Engineer: An aspartate, next to a tyrosine on one helix, marks our site on a phage tail protein from Macrococcus.

The target is: MAKQIELTVDYEKGTKKVFKMKVLTGLHTMRAMRLGAKLEKLNDSKDKEAVLSEIDLIEELLDLITDAYKEQFTKDEMLEGISQSDFYDVLQEQLAMIAAPDIQSKDTKDFLEKKKN

The starting nanobody, numbered sequentially along its chain, is: QVQLVESGGGLVQAGGSLRLSCAASRRTTGKYNMAWFRQAPGKEREFVAKISPSGRYTTYGDSVKGRFTISRDKGKNTVYLQMDSLKPEDTAVYYCAAGSWINAGVGAEYFSYWGQGTQVTVSS

Co-folded model of the target and the binder:
Amino acid sequence: MAKQIELTVDYEKGTKKVFKMKVLTGLHTMRAMRLGAKLEKLNDSKDKEAVLSEIDLIEELLDLITDAYKEQFTKDEMLEGISQSDFYDVLQEQLAMIAAPDIQSKDTKDFLEKKKN
Amino acid sequence: QVQLVESGGGLVQAGGSLRLSCAASRRTTGKYNMAWFRQAPGKEREFVAKISPSGRYTTYGDSVKGRFTISRDKGKNTVYLQMDSLKPEDTAVYYCAAGSWINAGVGAEYFSYWGQGTQVTVSS
Repeated sequence: MAKQIELTVDYEKGTKKVFKMKVLTGLHTMRAMRLGAKLEKLNDSKDKEAVLSEIDLIEELLDLITDAYKEQFTKDEMLEGISQSDFYDVLQEQLAMIAAPDIQSKDTKDFLEKKKN
Repeated sequence: QVQLVESGGGLVQAGGSLRLSCAASRRTTGKYNMAWFRQAPGKEREFVAKISPSGRYTTYGDSVKGRFTISRDKGKNTVYLQMDSLKPEDTAVYYCAAGSWINAGVGAEYFSYWGQGTQVTVSS
């Protein structure tokens, strides 16, 4: 899967542009893994403080994403460029792209299956 | 806090079709993955299908691929499972579940809210 994002850049015309992630470092991976873990913990909480904490973590995620794209767009431009209905799908995809190595899961499964024999 | 209610279960002949619905007590689908699981007597709960918060991405269990379709309405309060080419092996209680947008997995541990279930019985 290509590490990129499609954003609407002209709301009135509906013009879209694809931006590609730049070279990522181990710092990006570590930030993504920690942030994902914190968001997973909030999945079990139902109180008002959990909702506010989720907003703070989403802000941190937006910082991580814009940094991964080397500010080819601002946080506000990203937020304006994503439809309301796609918001959470896009955030999850971007976090997974930053956290995941380039090694495909399929290749790992094939390797492990061969070792069983 | 989120309540899920399944409906549409019943008795159907093998080769037939059935459509399950899952209604949420509040707008939950906009930020949750929604899924169907099933459990036959004496067996462990089995993943059936999942749909992403936007509705664009779906995942199916191997035993139902090509026969079952998960979807959600535009209001995102109702999730459907269209079950075609039903087999006696599909007989089970079907559960609707909701899990956080952050979790992409299909294991039951990723889903925090569960419905009470609806029985589907497929006769030979």

What holds them together?

Analyst: Every structure and binding effect here is computed, not measured. The binder's CDR2 meets that aspartate, target Asp89, while Trp101 and Ile102 of CDR3 lie against a largely hydrophobic patch around target Leu39. Each round is compared with the parent, the best design so far.

Engineer: The first round puts isoleucine in place of Lys31, glycine in place of Pro53 and methionine in place of Ala104. What did those touch?

Analyst: Lys31 salt-bridges target Glu54 and leans on Tyr88, Pro53 rests on target Tyr88 and Asp89, and Ala104 grazes target Gln92. The trio is predicted to destabilize the complex greatly. No reliable pose emerges, so blame cannot be assigned.

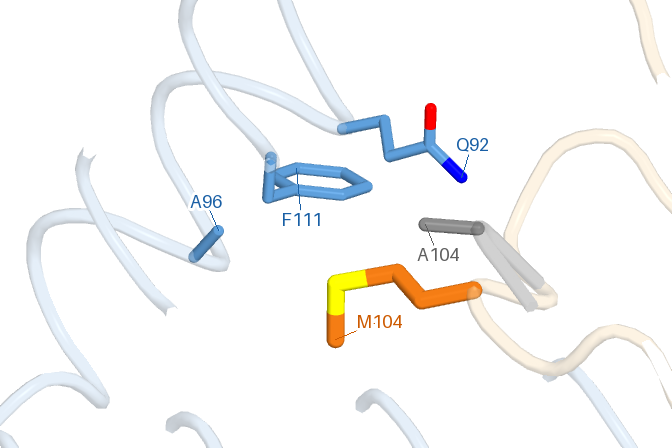
Methionine in place of Ala104 near target Gln92 and Ala96, with the old side chain gray, the new orange and the target's residues blue. Each close-up shows one of several predicted models, with close polar atoms joined by dashes; the description keeps to bonds found in a majority of the models.

Engineer: What about valine in place of Lys31, with leucine in place of Ser100, which sits against target Asn43?

Analyst: That is predicted to bind much worse, again without a dependable pose. Both rounds remove the lysine's salt bridge, a plausible shared cause.

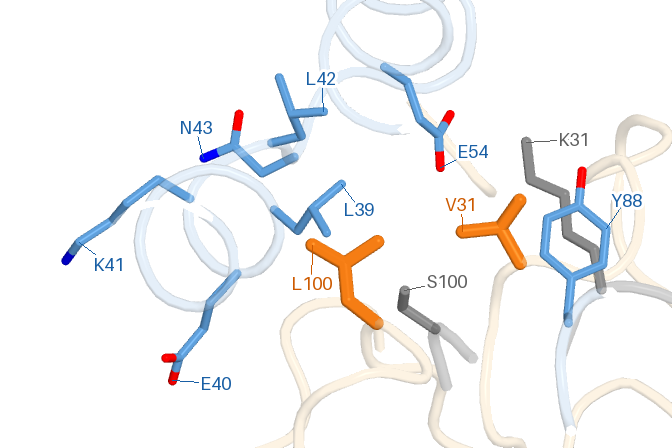
Valine in place of Lys31 and leucine in place of Ser100, with target Asn43, Glu54 and Tyr88.

Engineer: Next is glycine in place of Ser52, which hydrogen-bonds to target Asp89, and threonine in place of Asn103, which brushes target Glu40.

Analyst: The pair is predicted to bind worse. Threonine still brushes Glu40, but glycine has no hydroxyl for Asp89, which may be the cost. The binder also shifts, and its Ser112 loses a bond to target Asn43.

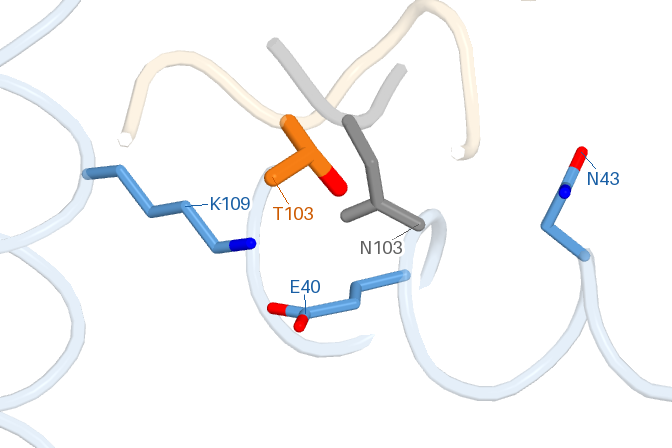
Threonine in place of Asn103, near target Glu40 and Asn43.

Engineer: And leucine in place of Gly99, arginine in place of Ile102 and lysine in place of Tyr110?

Analyst: Only Ile102 has steady partners: target Leu39, Glu40 and Leu95. The combination is predicted to destabilize the complex severely, leaving no trustworthy pose. A charge on that greasy patch could hurt, as could crowding within CDR3.

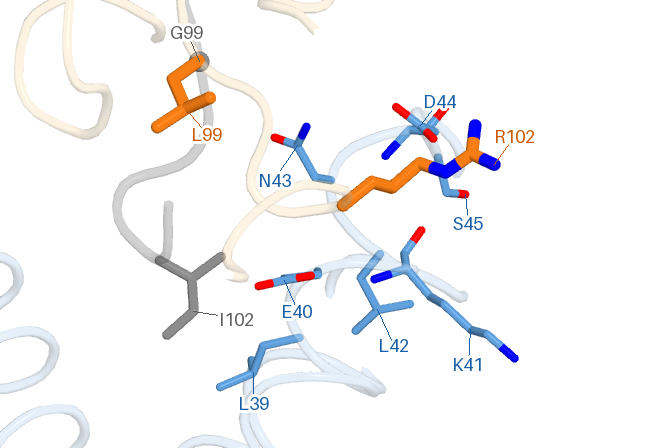
Arginine in place of Ile102 and leucine in place of Gly99, overlaid on the parent's pose near target Leu39 through Ser45.

Engineer: Suppose arginine in place of Ile102 comes with methionine in place of Ala104, beside target Gln92.

Analyst: This version is predicted to bind worse. Methionine packs against Gln92, and arginine forms salt bridges with target Asp44 and Glu54 but leaves Leu95. The pose moves, and binder Trp101 loses its packing on Gln92. The added polar contacts apparently do not repay the lost packing.

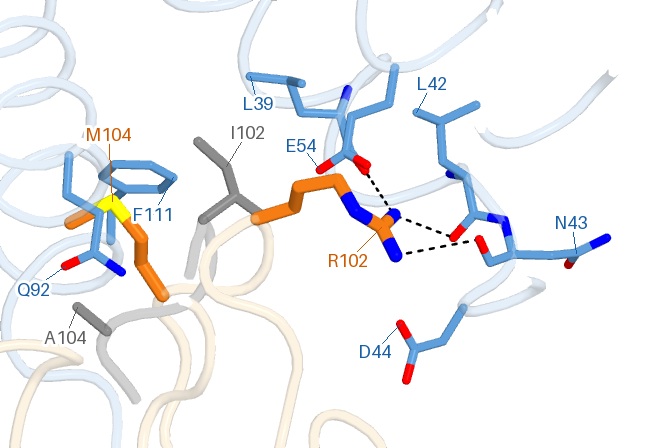
Arginine in place of Ile102 and methionine in place of Ala104, with target Leu39, Asp44, Glu54 and Gln92.

Engineer: Now serine in place of Tyr57, alone. The tyrosine lies against target Glu93 and hydrogen-bonds to it.

Analyst: The substitution is predicted to stabilize the complex, and this becomes the parent. Serine makes no lasting contact, but the binder resettles and its Arg56 gains salt bridges to target Asp89 and Glu93. Removing the ring probably lets the arginine reach those acids.

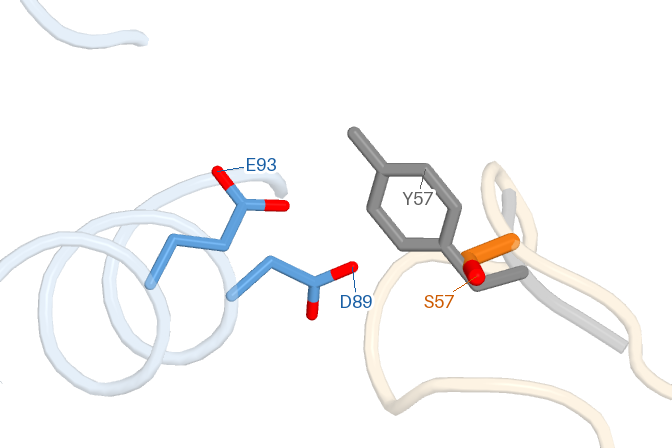
Serine in place of Tyr57, with target Asp89 and Glu93.

Engineer: How about proline in place of Ser52, asparagine in place of Pro53 and leucine in place of Tyr110?

Analyst: Ser52 bonds to target Asp89, Pro53 now only skims it, and Tyr110 has no steady partner. The variant is predicted to bind far worse. Asparagine reaches the backbone of target Ser85 and leucine grazes target Glu40 and Lys115, but proline cannot donate a hydrogen bond. Binder Arg56 also loses its bridge to Asp89, so neglecting that acid is a likely cause.

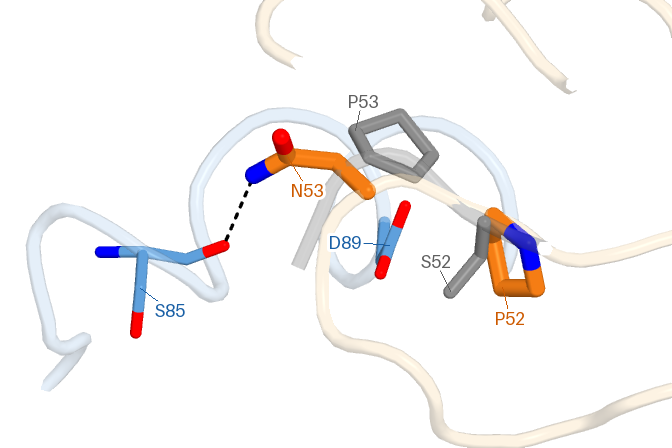
Proline in place of Ser52 and asparagine in place of Pro53, with target Ser85 and Asp89.

Engineer: Then serine in place of Pro53, at the edge of target Asp89, and histidine in place of the unengaged Tyr110?

Analyst: Together they are predicted to destabilize the complex. Histidine finds no partner. Serine hydrogen-bonds to Asp89 while binder Arg56 loses its bridge there, perhaps a poor trade.

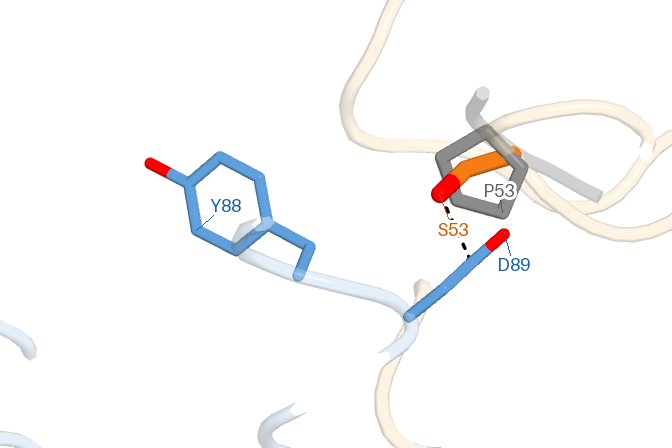
Serine in place of Pro53, with target Tyr88 and Asp89.

Engineer: Take leucine in place of Gly30, arginine in place of Pro53 and serine in place of Asn103.

Analyst: Gly30 and Pro53 lightly touch target Tyr88 and Asp89 respectively, and Asn103 packs against target Glu40. The result is predicted to bind much worse. Leucine makes no steady contact, arginine lies on Tyr88 and bonds to Asp89 through its backbone, and serine bonds to Glu40. But the pose shifts, stripping binder Lys31 of both partners and Arg56 of its Asp89 bridge, which likely outweighs the gains.

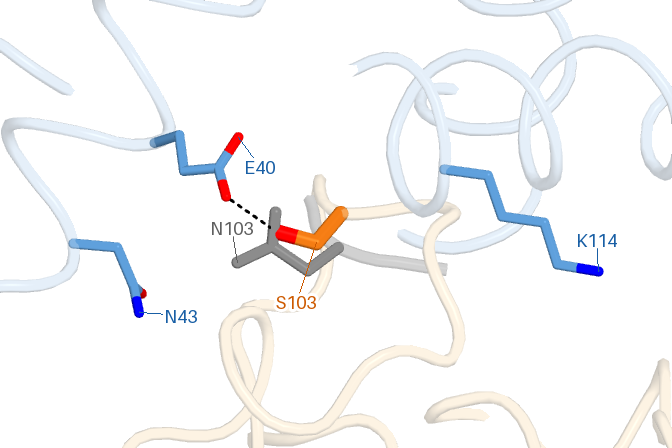
Serine in place of Asn103, with target Glu40 and Asn43.

Engineer: What of leucine in place of Ser54 and alanine in place of Gly105?

Analyst: Ser54 bonds to target Asp89 through both side chain and backbone; Gly105 has no regular contact. These are predicted to destabilize the complex sharply, with no credible pose. Leucine may suit this polar spot poorly, or CDR3 may need the glycine's flexibility.

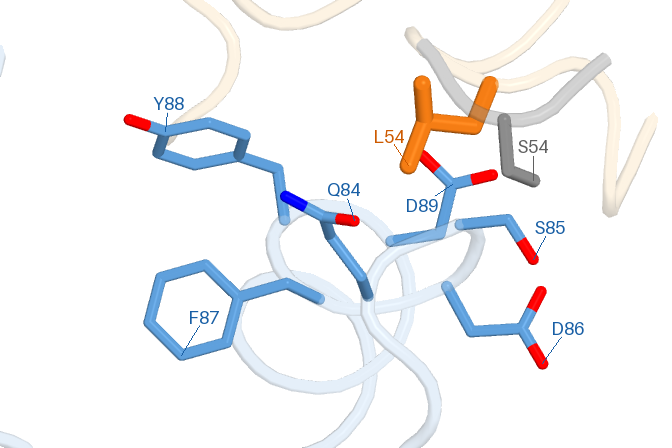
Leucine in place of Ser54, beside target Gln84 through Asp89.

Engineer: Next come serine in place of Thr29, glutamine in place of Ser54 and histidine in place of Ser100.

Analyst: Thr29 has no steady partner, Ser54 holds target Asp89, and Ser100 bonds to target Asn43. This design is predicted to bind better and takes over as parent. Ser29 stays unengaged, while histidine packs against target Leu39, Glu40 and Asn43. Glutamine hydrogen-bonds to the target backbone at Gln84, Ser85 and Phe87 through Asp89, where a loop enters a helix. An amide suits such backbone groups, though the three substitutions share the credit.

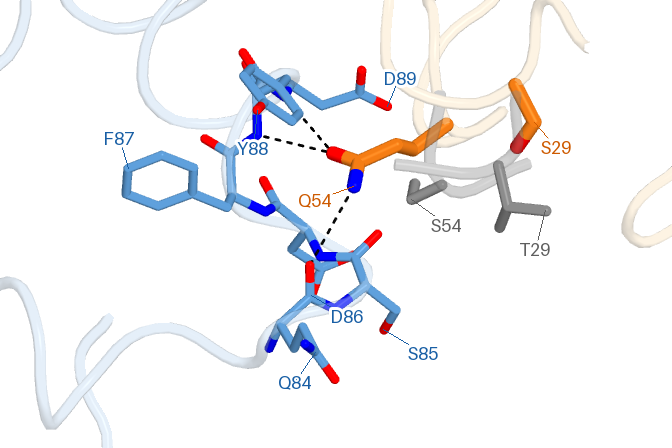
Glutamine in place of Ser54 and serine in place of Thr29, with target Gln84 through Asp89.

Engineer: And tyrosine in place of Ser52, still bonded to target Asp89, with valine in place of Ile102, on target Leu39 and Leu95?

Analyst: The complex is predicted to be destabilized. Valine keeps both leucines and adds target Gly36. Tyrosine spreads over target Asp89, Gln92 and Glu93 without the serine's hydrogen bond, a loss common to all these replacements of Ser52 and a likely cause.

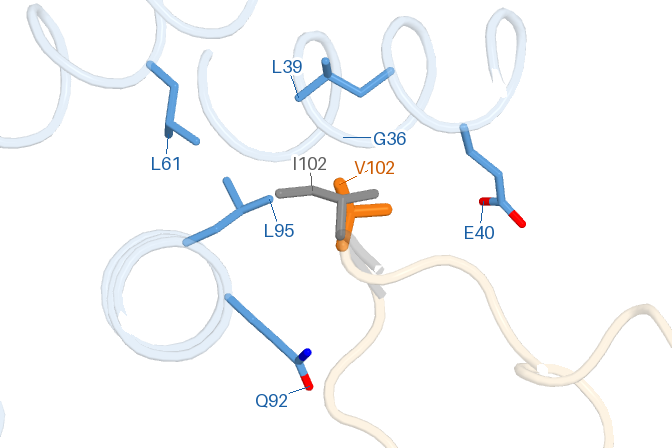
Valine in place of Ile102, with target Gly36, Leu39 and Leu95.

Engineer: What does glutamate in place of Asn103 do alone? The asparagine now bonds to target Glu40 and, by its backbone, Gln92.

Analyst: It is predicted to bind worse. The backbone bond survives, but the bond to Glu40 gives way to two neighboring negative charges, which presumably repel.

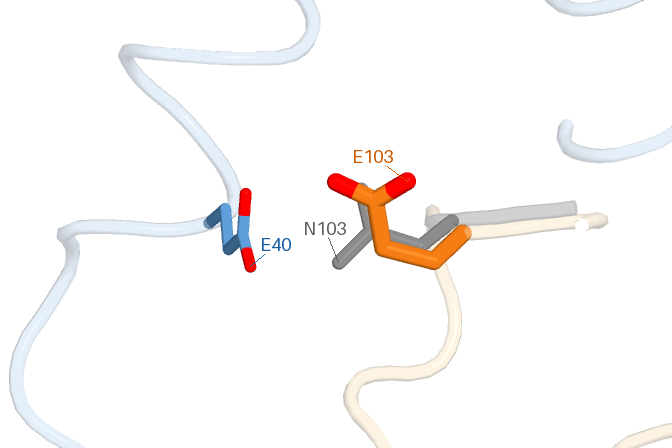
Glutamate in place of Asn103, beside target Glu40.

Engineer: Consider tyrosine in place of Pro53 and serine in place of His100.

Analyst: Pro53 skims target Asp89 and Gln92; His100 bonds to the backbone of target Leu39 and packs there and on Glu40 and Asn43. The pair is predicted to stabilize the complex and is carried forward. Tyrosine packs against target Tyr88 and bonds to Asp89 through its backbone. Serine keeps Glu40 and Asn43, and binder Trp101 regains target Leu39 and Gln92 while leaving Ile58 and Leu91. Aromatic packing and room for the tryptophan may both help.

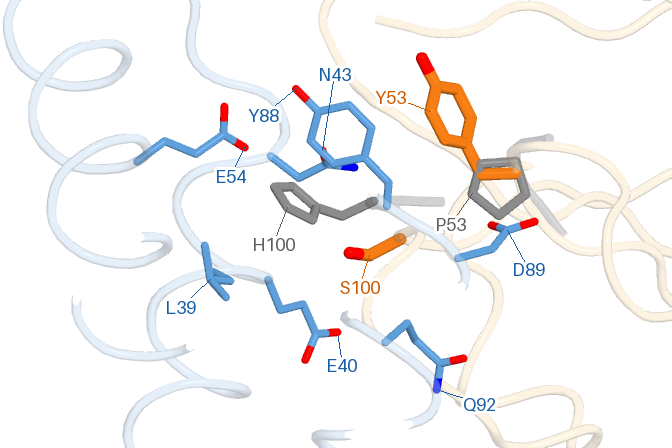
Tyrosine in place of Pro53 and serine in place of His100, with target Leu39, Glu40, Asn43, Tyr88 and Asp89.

Engineer: And serine in place of Ala104, which grazes target Gln92 and Ala96?

Analyst: Binding is predicted to be about the same, so the parent stays. Serine grazes the same residues, and its hydroxyl seems to add little.

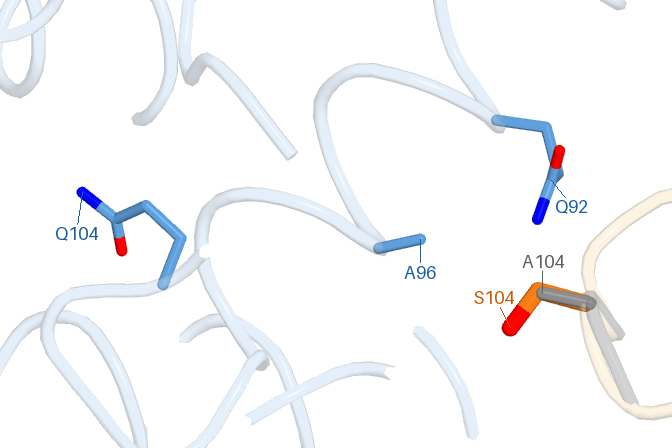
Serine in place of Ala104, near target Gln92 and Ala96.

Engineer: Which design comes out best?

Analyst: The one carrying Ser29, Tyr53, Gln54 and Ser57. It is predicted to bind far better than the start, with a confidently modelled interface.

Its sequence is: QVQLVESGGGLVQAGGSLRLSCAASRRTSGKYNMAWFRQAPGKEREFVAKISYQGRSTTYGDSVKGRFTISRDKGKNTVYLQMDSLKPEDTAVYYCAAGSWINAGVGAEYFSYWGQGTQVTVSS

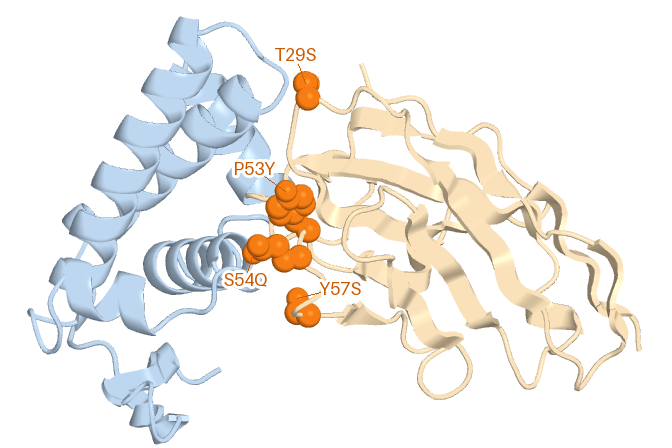
The whole final complex, with the target pale blue, the binder pale orange and side chains that differ from the start as orange spheres.

Engineer: So what does this target want?

Analyst: The predictions favor a CDR2 rich in donors around target Asp89: a small hydroxyl at 52, an amide at 54 for the target backbone, and Arg56 for target Asp86 and Glu93, with a small neighbor at 57. They favor tyrosine at 53 and Lys31 against target Tyr88, the lysine also pairing with target Glu54. In CDR3, they favor hydrophobic Trp101 and Ile102 around target Leu39, serine at 100, and asparagine at 103 for target Glu40. Avoid an acid at 103 and, on the weaker evidence of combined substitutions, arginine at 102 or aliphatic side chains at 31 and 54.